# Side-chain substitutions in a minibinder against ribosomal protein uS15

The target is small ribosomal subunit protein uS15.

Target sequence: MARMHTRKKGKSGSRRPIARIPPSWVQYSKDDISGLVLKFANEGKNPAQIGQILRDEYGIPSTKVIAGKTVSQILKDASQLGKFPPDLISLIKSAVNLRKHLKENPRDLSNKRELSNTESKIRRLVRYYHEVKKLPRDWYYEPEKAALLVK

Starting binder sequence: GGEEELEFFEFLMKIMKEEAEELGISEEDLEEGLQIFKTAYEENGATIEELLDIYDEILEIFKEKANQ

Here is the predicted structure of the unmutated complex.
């Protein structure tokens, strides 16, 4: 006689839920959009890159329509913590690192030129951000104080 | 680019004119430099850092021409 018993419960079922939430009809709140903008800014994305990601991957064609603010404005409002534009901070970090390297390697002419170029970019960007009022009115680039800012 | 990059591009166009005037660059050379800068922006959708790089390269060319 055949043996027999076969239990049949629990056969293989739980392989994978296939559900994906369709993002194109999920409405994002102002807080959701602000959170996404801040997340990508913390990853090092600039405002143009953030806007493109929101449009292409999240279906948000304009943060202004939904959140009432552009990406740059959202970052400005949140920058009560970090009152400096991310692009400027990145350049300052590079300059600080180059100055540290050149202290130990003062004859490295290639990196000395790189520092000069980086500081020129910093100064032009600072002039721009003063004109558009994204920097404190009296702030100026000073290498020793800048090192403290990016610690 | 985006709106912020456009504002920055226009700002750099403005200060390129100021710096070329300080260097004594002819209007013809200034217009050529402005056109190179504009073409680079339009073709590449340049980021702020890329615009700074291109601006510095053009300014170095102006300095070389001013010495000739």
């Amino acid at each position: 006689m055949a043996r027999m018993h076969t239990r049949k419960k629990g056969k293989s079922g739980s392989r994978r839920p296939i559900a994906r939430i369709p993002p194109s009809w999920v409405q994002y709140s102002k807080d959701d959009i602000s959170g996404l903008v801040l997340k990508f800014a913390n990853e090092g994305k600039n405002p143009a890159q953030i806007g493109q990601i929101l449009r292409d991957e999240y279906g948000i064609p304009s943060t202004k329509v939904i959140a009432g603010k552009t990406v740059s404005q959202i970052l400005k409002d949140a920058s009560q913590l970090g009152k400096f534009p991310p692009d400027l901070i990145s350049l300052i970090k590079s300059a600080v690192n180059l100055r540290k390297h050149l202290k130990e390697n003062p004859r490295d002419l290639s990196n000395k030129r790189e520092l000069s170029n980086t500081e020129s970019k910093i100064r032009r960007l600072v002039r721009y951000y003063h004109e558009v009022k994204k920097l404190p009115r009296d702030w100026y680039y000073e290498p020793e104080k800048a090192a403290l800012l990016v610690k | 680019g985006g709106e912020e990059e456009l504002e920055f591009f226009e700002f750099l166009m403005k200060i390129m004119k100021e710096e070329a005037e300080e260097l004594g660059i002819s209007e013809e050379d200034l217009e050529e430099g402005l056109q190179i800068f504009k073409t680079a922006y339009e073709e590449n959708g340049a980021t702020i850092e890329e615009l700074l790089d291109i601006y510095d390269e053009i300014l170095e060319i102006f300095k070389e021409k001013a010495n000739q």

Every structure and binding outcome here comes from computation, and none from experiment.

## E7S + I15L + E42I + D56S

Predicted binding is essentially unchanged from the starting design, which remains the reference for comparison. Binder Ser56 gives up the salt bridge Asp56 makes with target Arg124, Ser7 only grazes target Tyr128, and Leu15 loses contact with target Arg127. Binder Glu4 also loses its bridge to target Lys134. New hydrogen bonds from the binder's backbone to target Tyr128 may offset these losses.

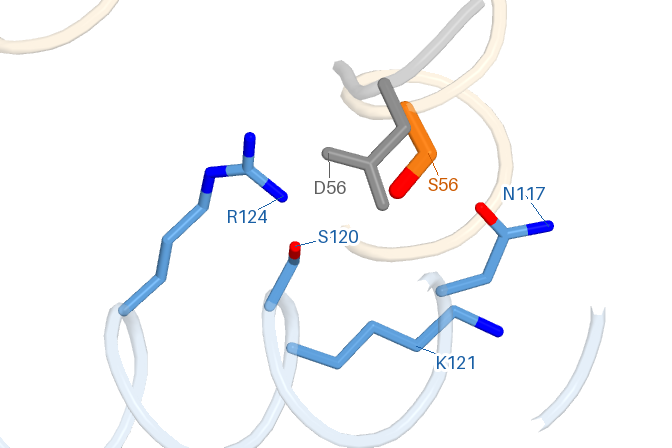
D56S near target Asn117, Ser120, Lys121 and Arg124, with the old side chain in gray, the new one in orange and target residues in blue. In every panel, a dashed line is a polar contact in that particular model; only those that persist from model to model count as bonds in the text.

## E4D + D56Y

This pair makes predicted binding much weaker. In the reference, binder Glu4 and Asp56 form salt bridges with target Lys134 and Arg124. The variant cannot be placed reliably, so shorter reach at position 4 and crowding at 56 are only possible explanations.

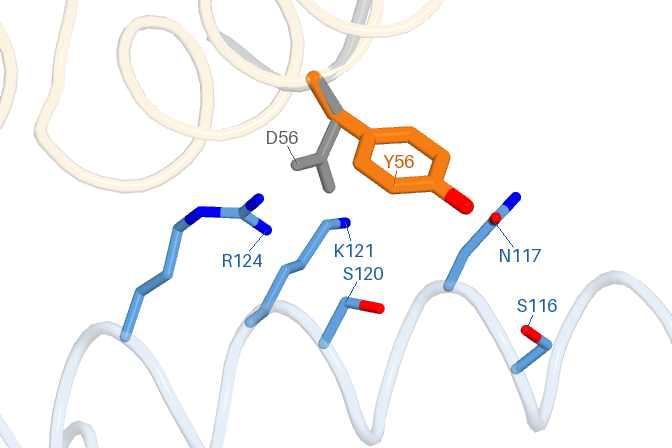
D56Y, overlaid on the reference pose, with target Ser116, Asn117, Ser120, Lys121 and Arg124.

## E4D + E7D + F8E + D56G

Predicted binding is weaker, and the variant's position on the target is uncertain. Binder Phe8 normally rests against target Leu125 and Tyr128, a largely nonpolar surface that should suit a charged glutamate poorly. Glycine at 56 may also loosen the binder's third helix.

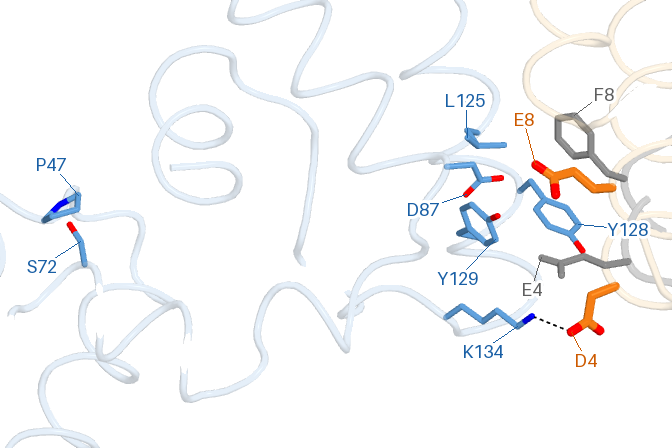
F8E and E4D with target Pro47, Ser72, Asp87, Leu125, Tyr128, Tyr129 and Lys134.

## E7D + D53E

The variant has weaker predicted binding, although both substitutions preserve charge. In the reference, binder Glu7 lies against target Tyr128 and binder Asp53 pairs with target Lys121. Side-chain length may matter to these contacts, but there is no dependable structure to show how.

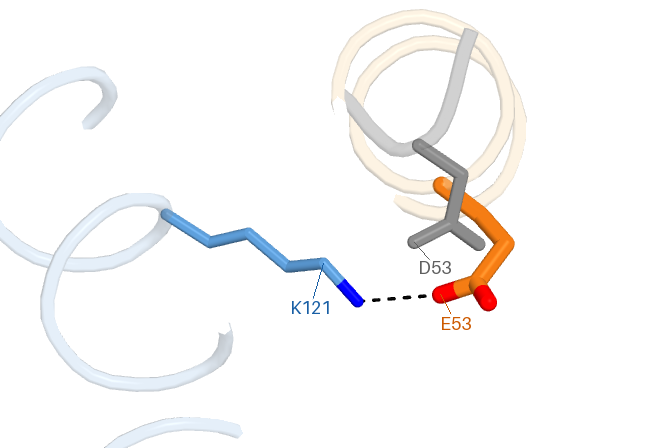
D53E beside target Lys121.

## D56S + L59F

Predicted binding is much stronger, and this variant becomes the reference. Binder Ser56 again forfeits the salt bridge to target Arg124, while Phe59, like the leucine before it, only brushes that arginine. The new contact is elsewhere: binder Leu52 now settles against target Leu125.

The larger ring may adjust how the third helix sits, but the direct contacts do not explain so large a gain. Neither substitution is tested alone, so the credit belongs to the pair.

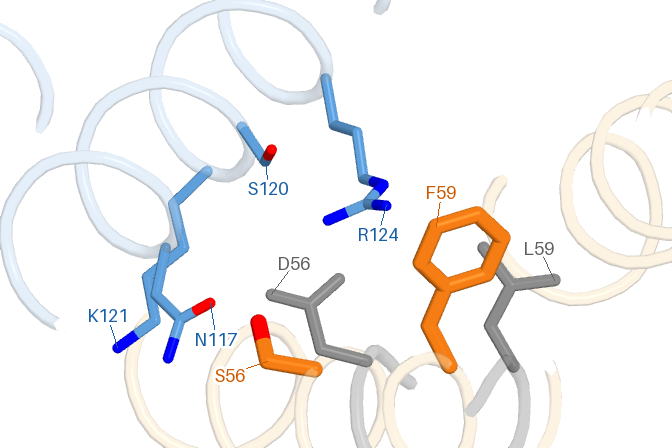
D56S and L59F with target Asn117, Ser120, Lys121 and Arg124.

## F8L + F11M + S56G + E60R

Against the new reference, predicted binding is much weaker, with no trustworthy pose. The binder loses two aromatic rings: Phe8, which covers target Leu125 and Tyr128, and Phe11, which meets target Arg127, Tyr128 and Glu131. Leucine and methionine are still hydrophobic but may not reproduce those broad, flat contacts. The other two substitutions could add to the loss.

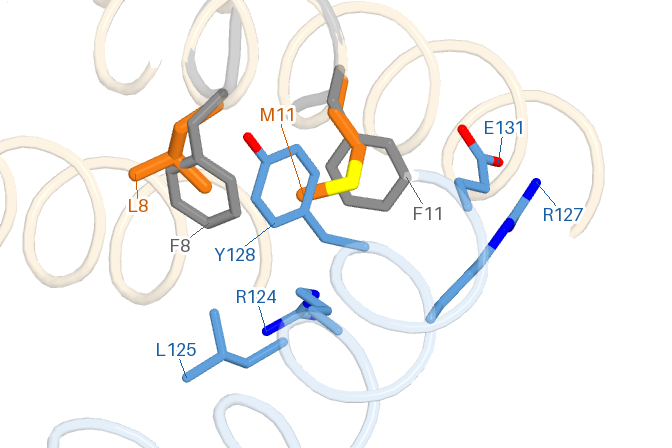
F11M and F8L, overlaid on the reference pose, with target Arg124, Leu125, Arg127, Tyr128 and Glu131.

## I48F + D53N

Here predicted binding is weaker. Binder Phe48 presses against target Leu125 and Tyr128, where isoleucine makes only light contact with the target. However, binder Asn53 reduces the salt bridge with target Lys121 to a hydrogen bond, and binder Glu7 loses its packing against target Tyr128. The added nonpolar contact apparently fails to repay these costs.

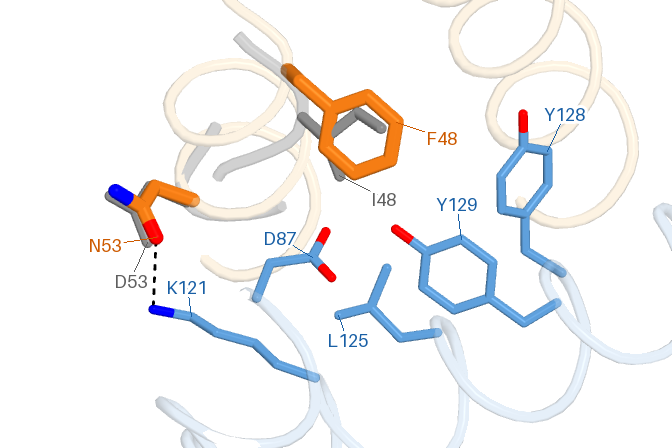
I48F and D53N with target Asp87, Lys121, Leu125, Tyr128 and Tyr129.

## E5D + F8H

These substitutions leave predicted binding much weaker. Binder His8 keeps contact with target Tyr128 but loses Leu125, as might be expected of a smaller, more polar ring. Binder Glu7 also slips off target Tyr128, and binder Lys14 loses its bridge to target Glu131. Position 5 has no lasting partner in either design.

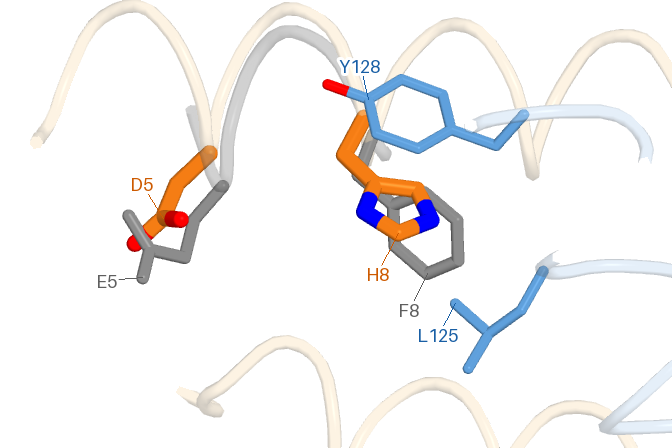
F8H and E5D with target Leu125 and Tyr128.

## E4A + F11N

Much weaker predicted binding follows, and the complex is too uncertain to interpret. Alanine cannot keep binder Glu4's salt bridge with target Lys134. Asparagine is probably too small and polar to cover target Arg127, Tyr128 and Glu131 as binder Phe11 does.

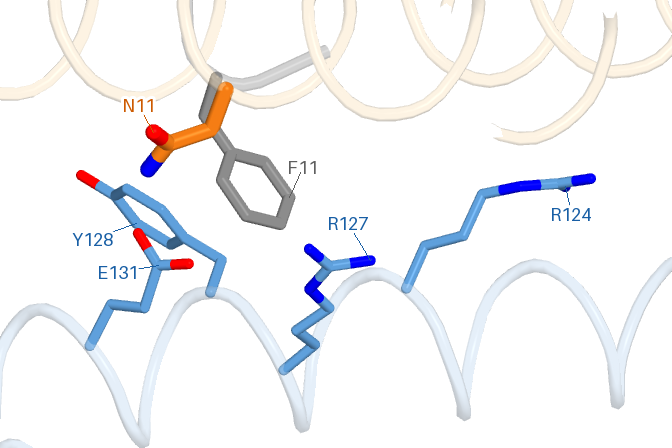
F11N, overlaid on the reference pose, with target Arg124, Arg127, Tyr128 and Glu131.

## F11I + E60R

Predicted binding is again much weaker, without a reliable placement. Branched isoleucine may fit poorly where binder Phe11 lies against target Arg127 and Tyr128. E60R also reverses a binder charge near target Asn117, on a helix rich in positive residues, so either substitution could be responsible.

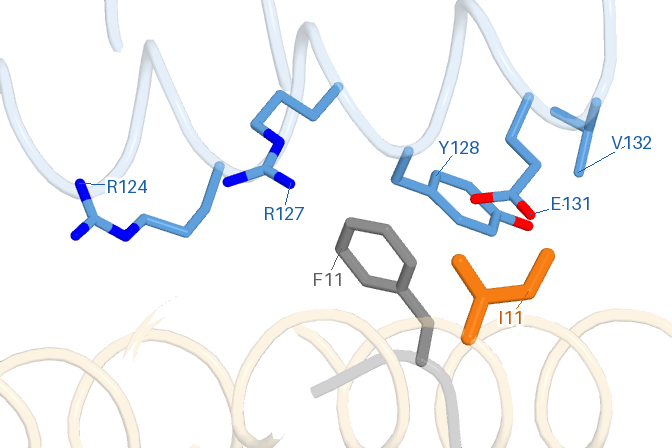
F11I with target Arg124, Arg127, Tyr128, Glu131 and Val132.

## I15L + E57K

This pair gives stronger predicted binding, and both substitutions join the reference. Binder Leu15 contacts target Arg124 and Arg127, whereas Ile15 in the previous reference reaches only Arg124. Position 57 stays off the interface. Binder Lys14 no longer sits close to target Arg127, which may ease repulsion, though binder Glu7 loosens against target Tyr128.

Leu15 does not reach that second arginine in the first variant, so any benefit from it seems to depend on its surroundings.

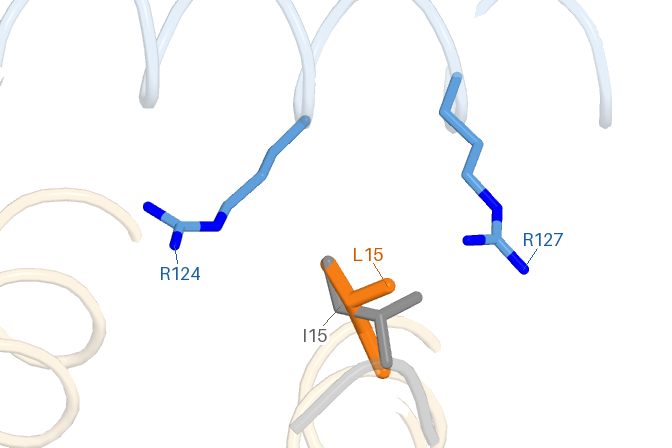
I15L with target Arg124 and Arg127.

## E7Q + E19D + I48D + F59M

Predicted binding becomes much weaker. The shorter binder Asp19 loses the salt bridge to target Arg124, and Asp48 gives up light contacts with target Asp87, Leu125 and Tyr129. Binder Gln7 and Met59 remain marginal, while binder Glu5 replaces Glu4 as the partner of target Lys134. The lost bridge at 19 and a new acid near target Asp87 are both plausible costs.

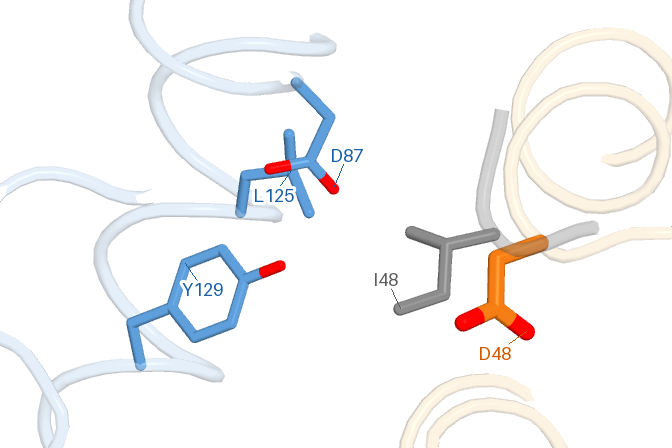
I48D with target Asp87, Leu125 and Tyr129.

## F8P + E21G

The result is much weaker predicted binding. Binder Pro8 touches target Tyr128 but not Leu125, and binder Glu4 loses target Lys134. Binder Ile48 gains contact with target Leu125 and Tyr128, evidently without compensating. Proline and glycine both tend to destabilize helices, and here both fall in the binder's first helix.

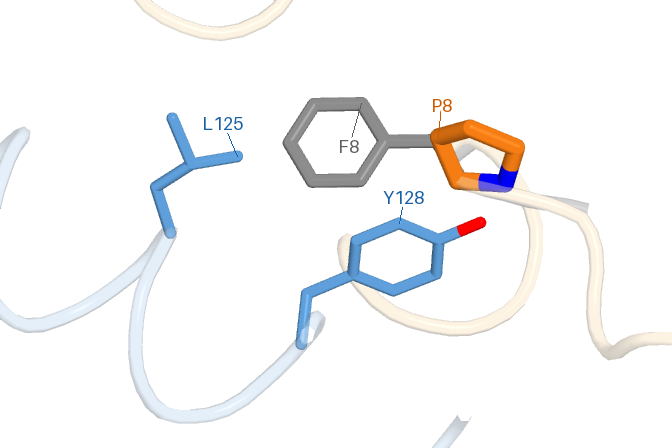
F8P with target Leu125 and Tyr128.

## F8Y + F11E + L15H + E19Q

Predicted binding is much weaker, and no convincing arrangement emerges. Three nonpolar binder side chains facing the target stretch from Arg124 to Tyr128 become more polar, and position 19 loses the charge that pairs with target Arg124. Their separate effects cannot be untangled.

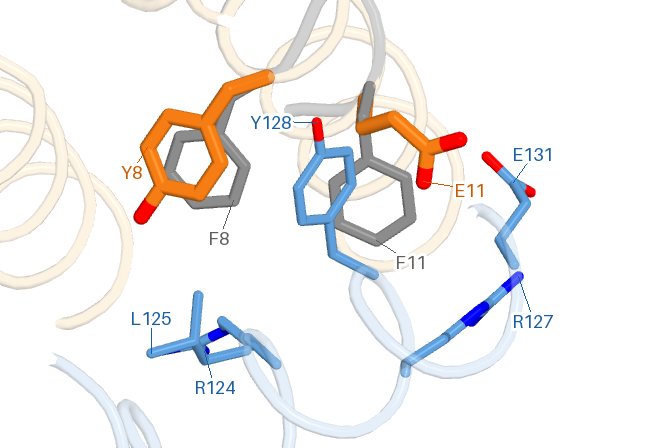
F8Y and F11E, overlaid on the reference pose, with target Arg124, Leu125, Arg127, Tyr128 and Glu131.

## F8Y + D53Q

This variant also shows much weaker predicted binding, with its pose unresolved. Tyrosine keeps the ring at binder position 8 but adds a hydroxyl that may be costly to bury near target Leu125. Neutral glutamine cannot replace binder Asp53's charge pairing with target Lys121.

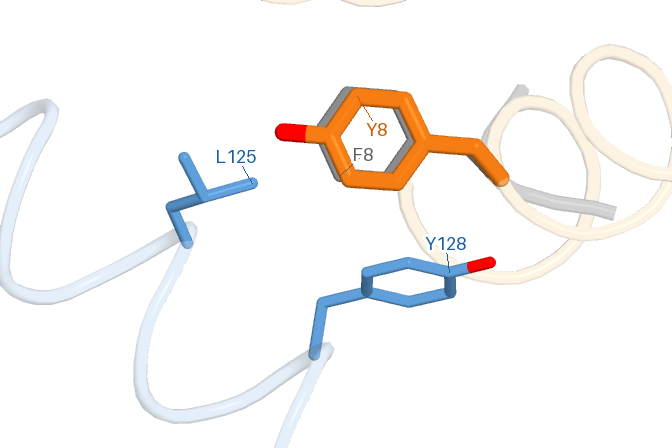
F8Y with target Leu125 and Tyr128.

## G1S + K38R + E49L + K63E

Predicted binding is stronger, and all four substitutions pass into the reference. Binder Leu49 lies against target Asp87 and Leu91, where glutamate has no consistent contact. Leucine offers a nonpolar partner for target Leu91 and removes a negative charge near Asp87. Binder Glu7 and Glu60 also gain hydrogen bonds to target Tyr128 and Asn117, respectively.

The other three substituted residues do not engage the target, so E49L is the likeliest contributor, although no variant isolates it.

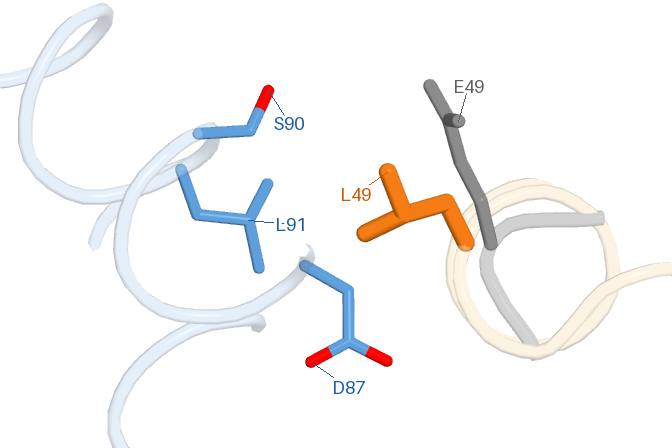
E49L with target Asp87, Ser90 and Leu91.

## E7R + E19D + Y41F + E42I

Together these make predicted binding weaker. Binder Arg7 trades a hydrogen bond with target Tyr128 for packing against Tyr128 and Val132, and binder Glu4 gains contacts with the same tyrosine. Positions 41 and 42 remain outside the interface. Binder Asp19 again fails to bridge to target Arg124, suggesting that glutamate's extra length matters.

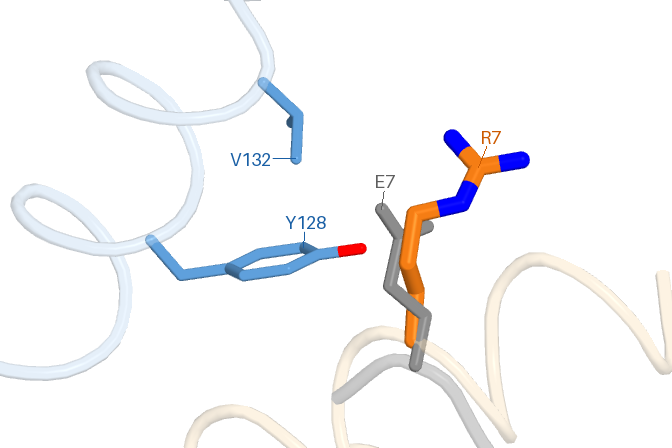
E7R with target Tyr128 and Val132.

## F8H + F59L

Predicted binding is much weaker, and the binder's placement is unreliable. Histidine probably covers target Leu125 and Tyr128 less well than binder Phe8. F59L also undoes half of the earlier favorable pair, near target Arg124.

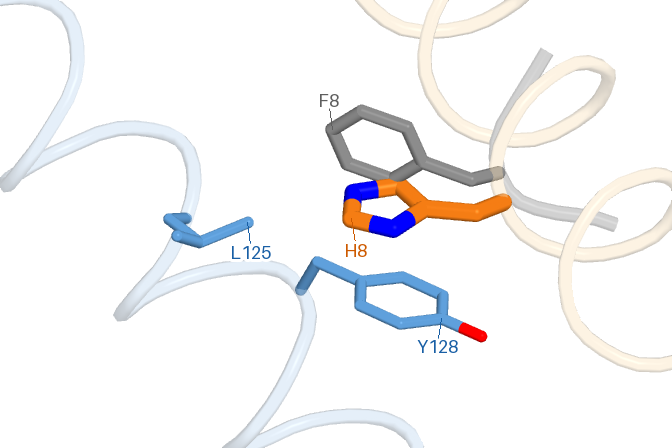
F8H with target Leu125 and Tyr128.

## F8H + T47N

With this pair, predicted binding is weaker and the reference stands. Binder His8 contacts target Tyr128 and hydrogen-bonds to it, but again loses Leu125. Binder position 47, in a loop, has no stable partner. Gains elsewhere, including binder Ile48 against target Leu125 and a bridge from binder Lys14 to target Glu131, appear insufficient to replace the phenylalanine.

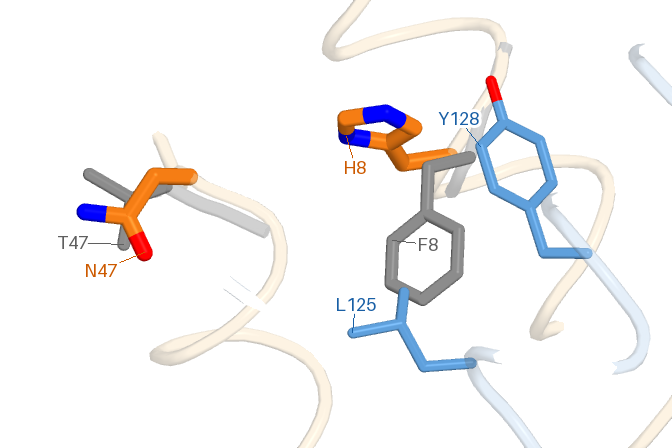
F8H and T47N with target Leu125 and Tyr128.

## G1S + I15L + K38R + E49L + D56S + E57K + L59F + K63E

The best design combines D56S + L59F, I15L + E57K and G1S + K38R + E49L + K63E. Its predicted binding is much stronger than the starting design's, and its interface is modelled with confidence.

Final binder sequence: SGEEELEFFEFLMKLMKEEAEELGISEEDLEEGLQIFRTAYEENGATILELLDIYSKIFEIFEEKANQ

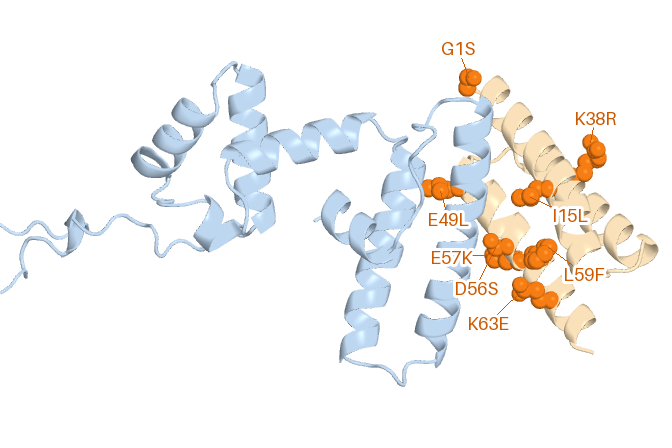
The final complex, with the target in pale blue, the binder in pale orange and side chains that differ from the start as orange spheres.

## What the predictions favor against uS15

The predictions favor a nonpolar center built on binder Phe8, against target Leu125 and Tyr128, and binder Phe11, against target Arg127, Tyr128 and Glu131. Every variant replacing either ring has weaker predicted binding, even with hydrophobic or aromatic replacements, although each also carries other substitutions. Binder Leu15 and Tyr55 extend the packing to target Arg124, binder Leu52 to target Lys121 and Leu125, and binder Leu49 to target Asp87 and Leu91.

Around this center, the target's positive residues favor acids of suitable length. Binder Glu4, Glu18, Glu19, Asp53 and Glu60 pair with target Lys134, Arg127, Arg124, Lys121 and Arg113, respectively, and binder Glu7 hydrogen-bonds to target Tyr128. Not every salt bridge is needed: binder Ser56 together with Phe59 is preferred to the original aspartate and leucine.

On these predictions, avoid replacing Phe8 or Phe11, shortening or neutralizing Glu19, altering Asp53, reversing the charge of Glu60, or putting proline or glycine into the binder's contacting helices.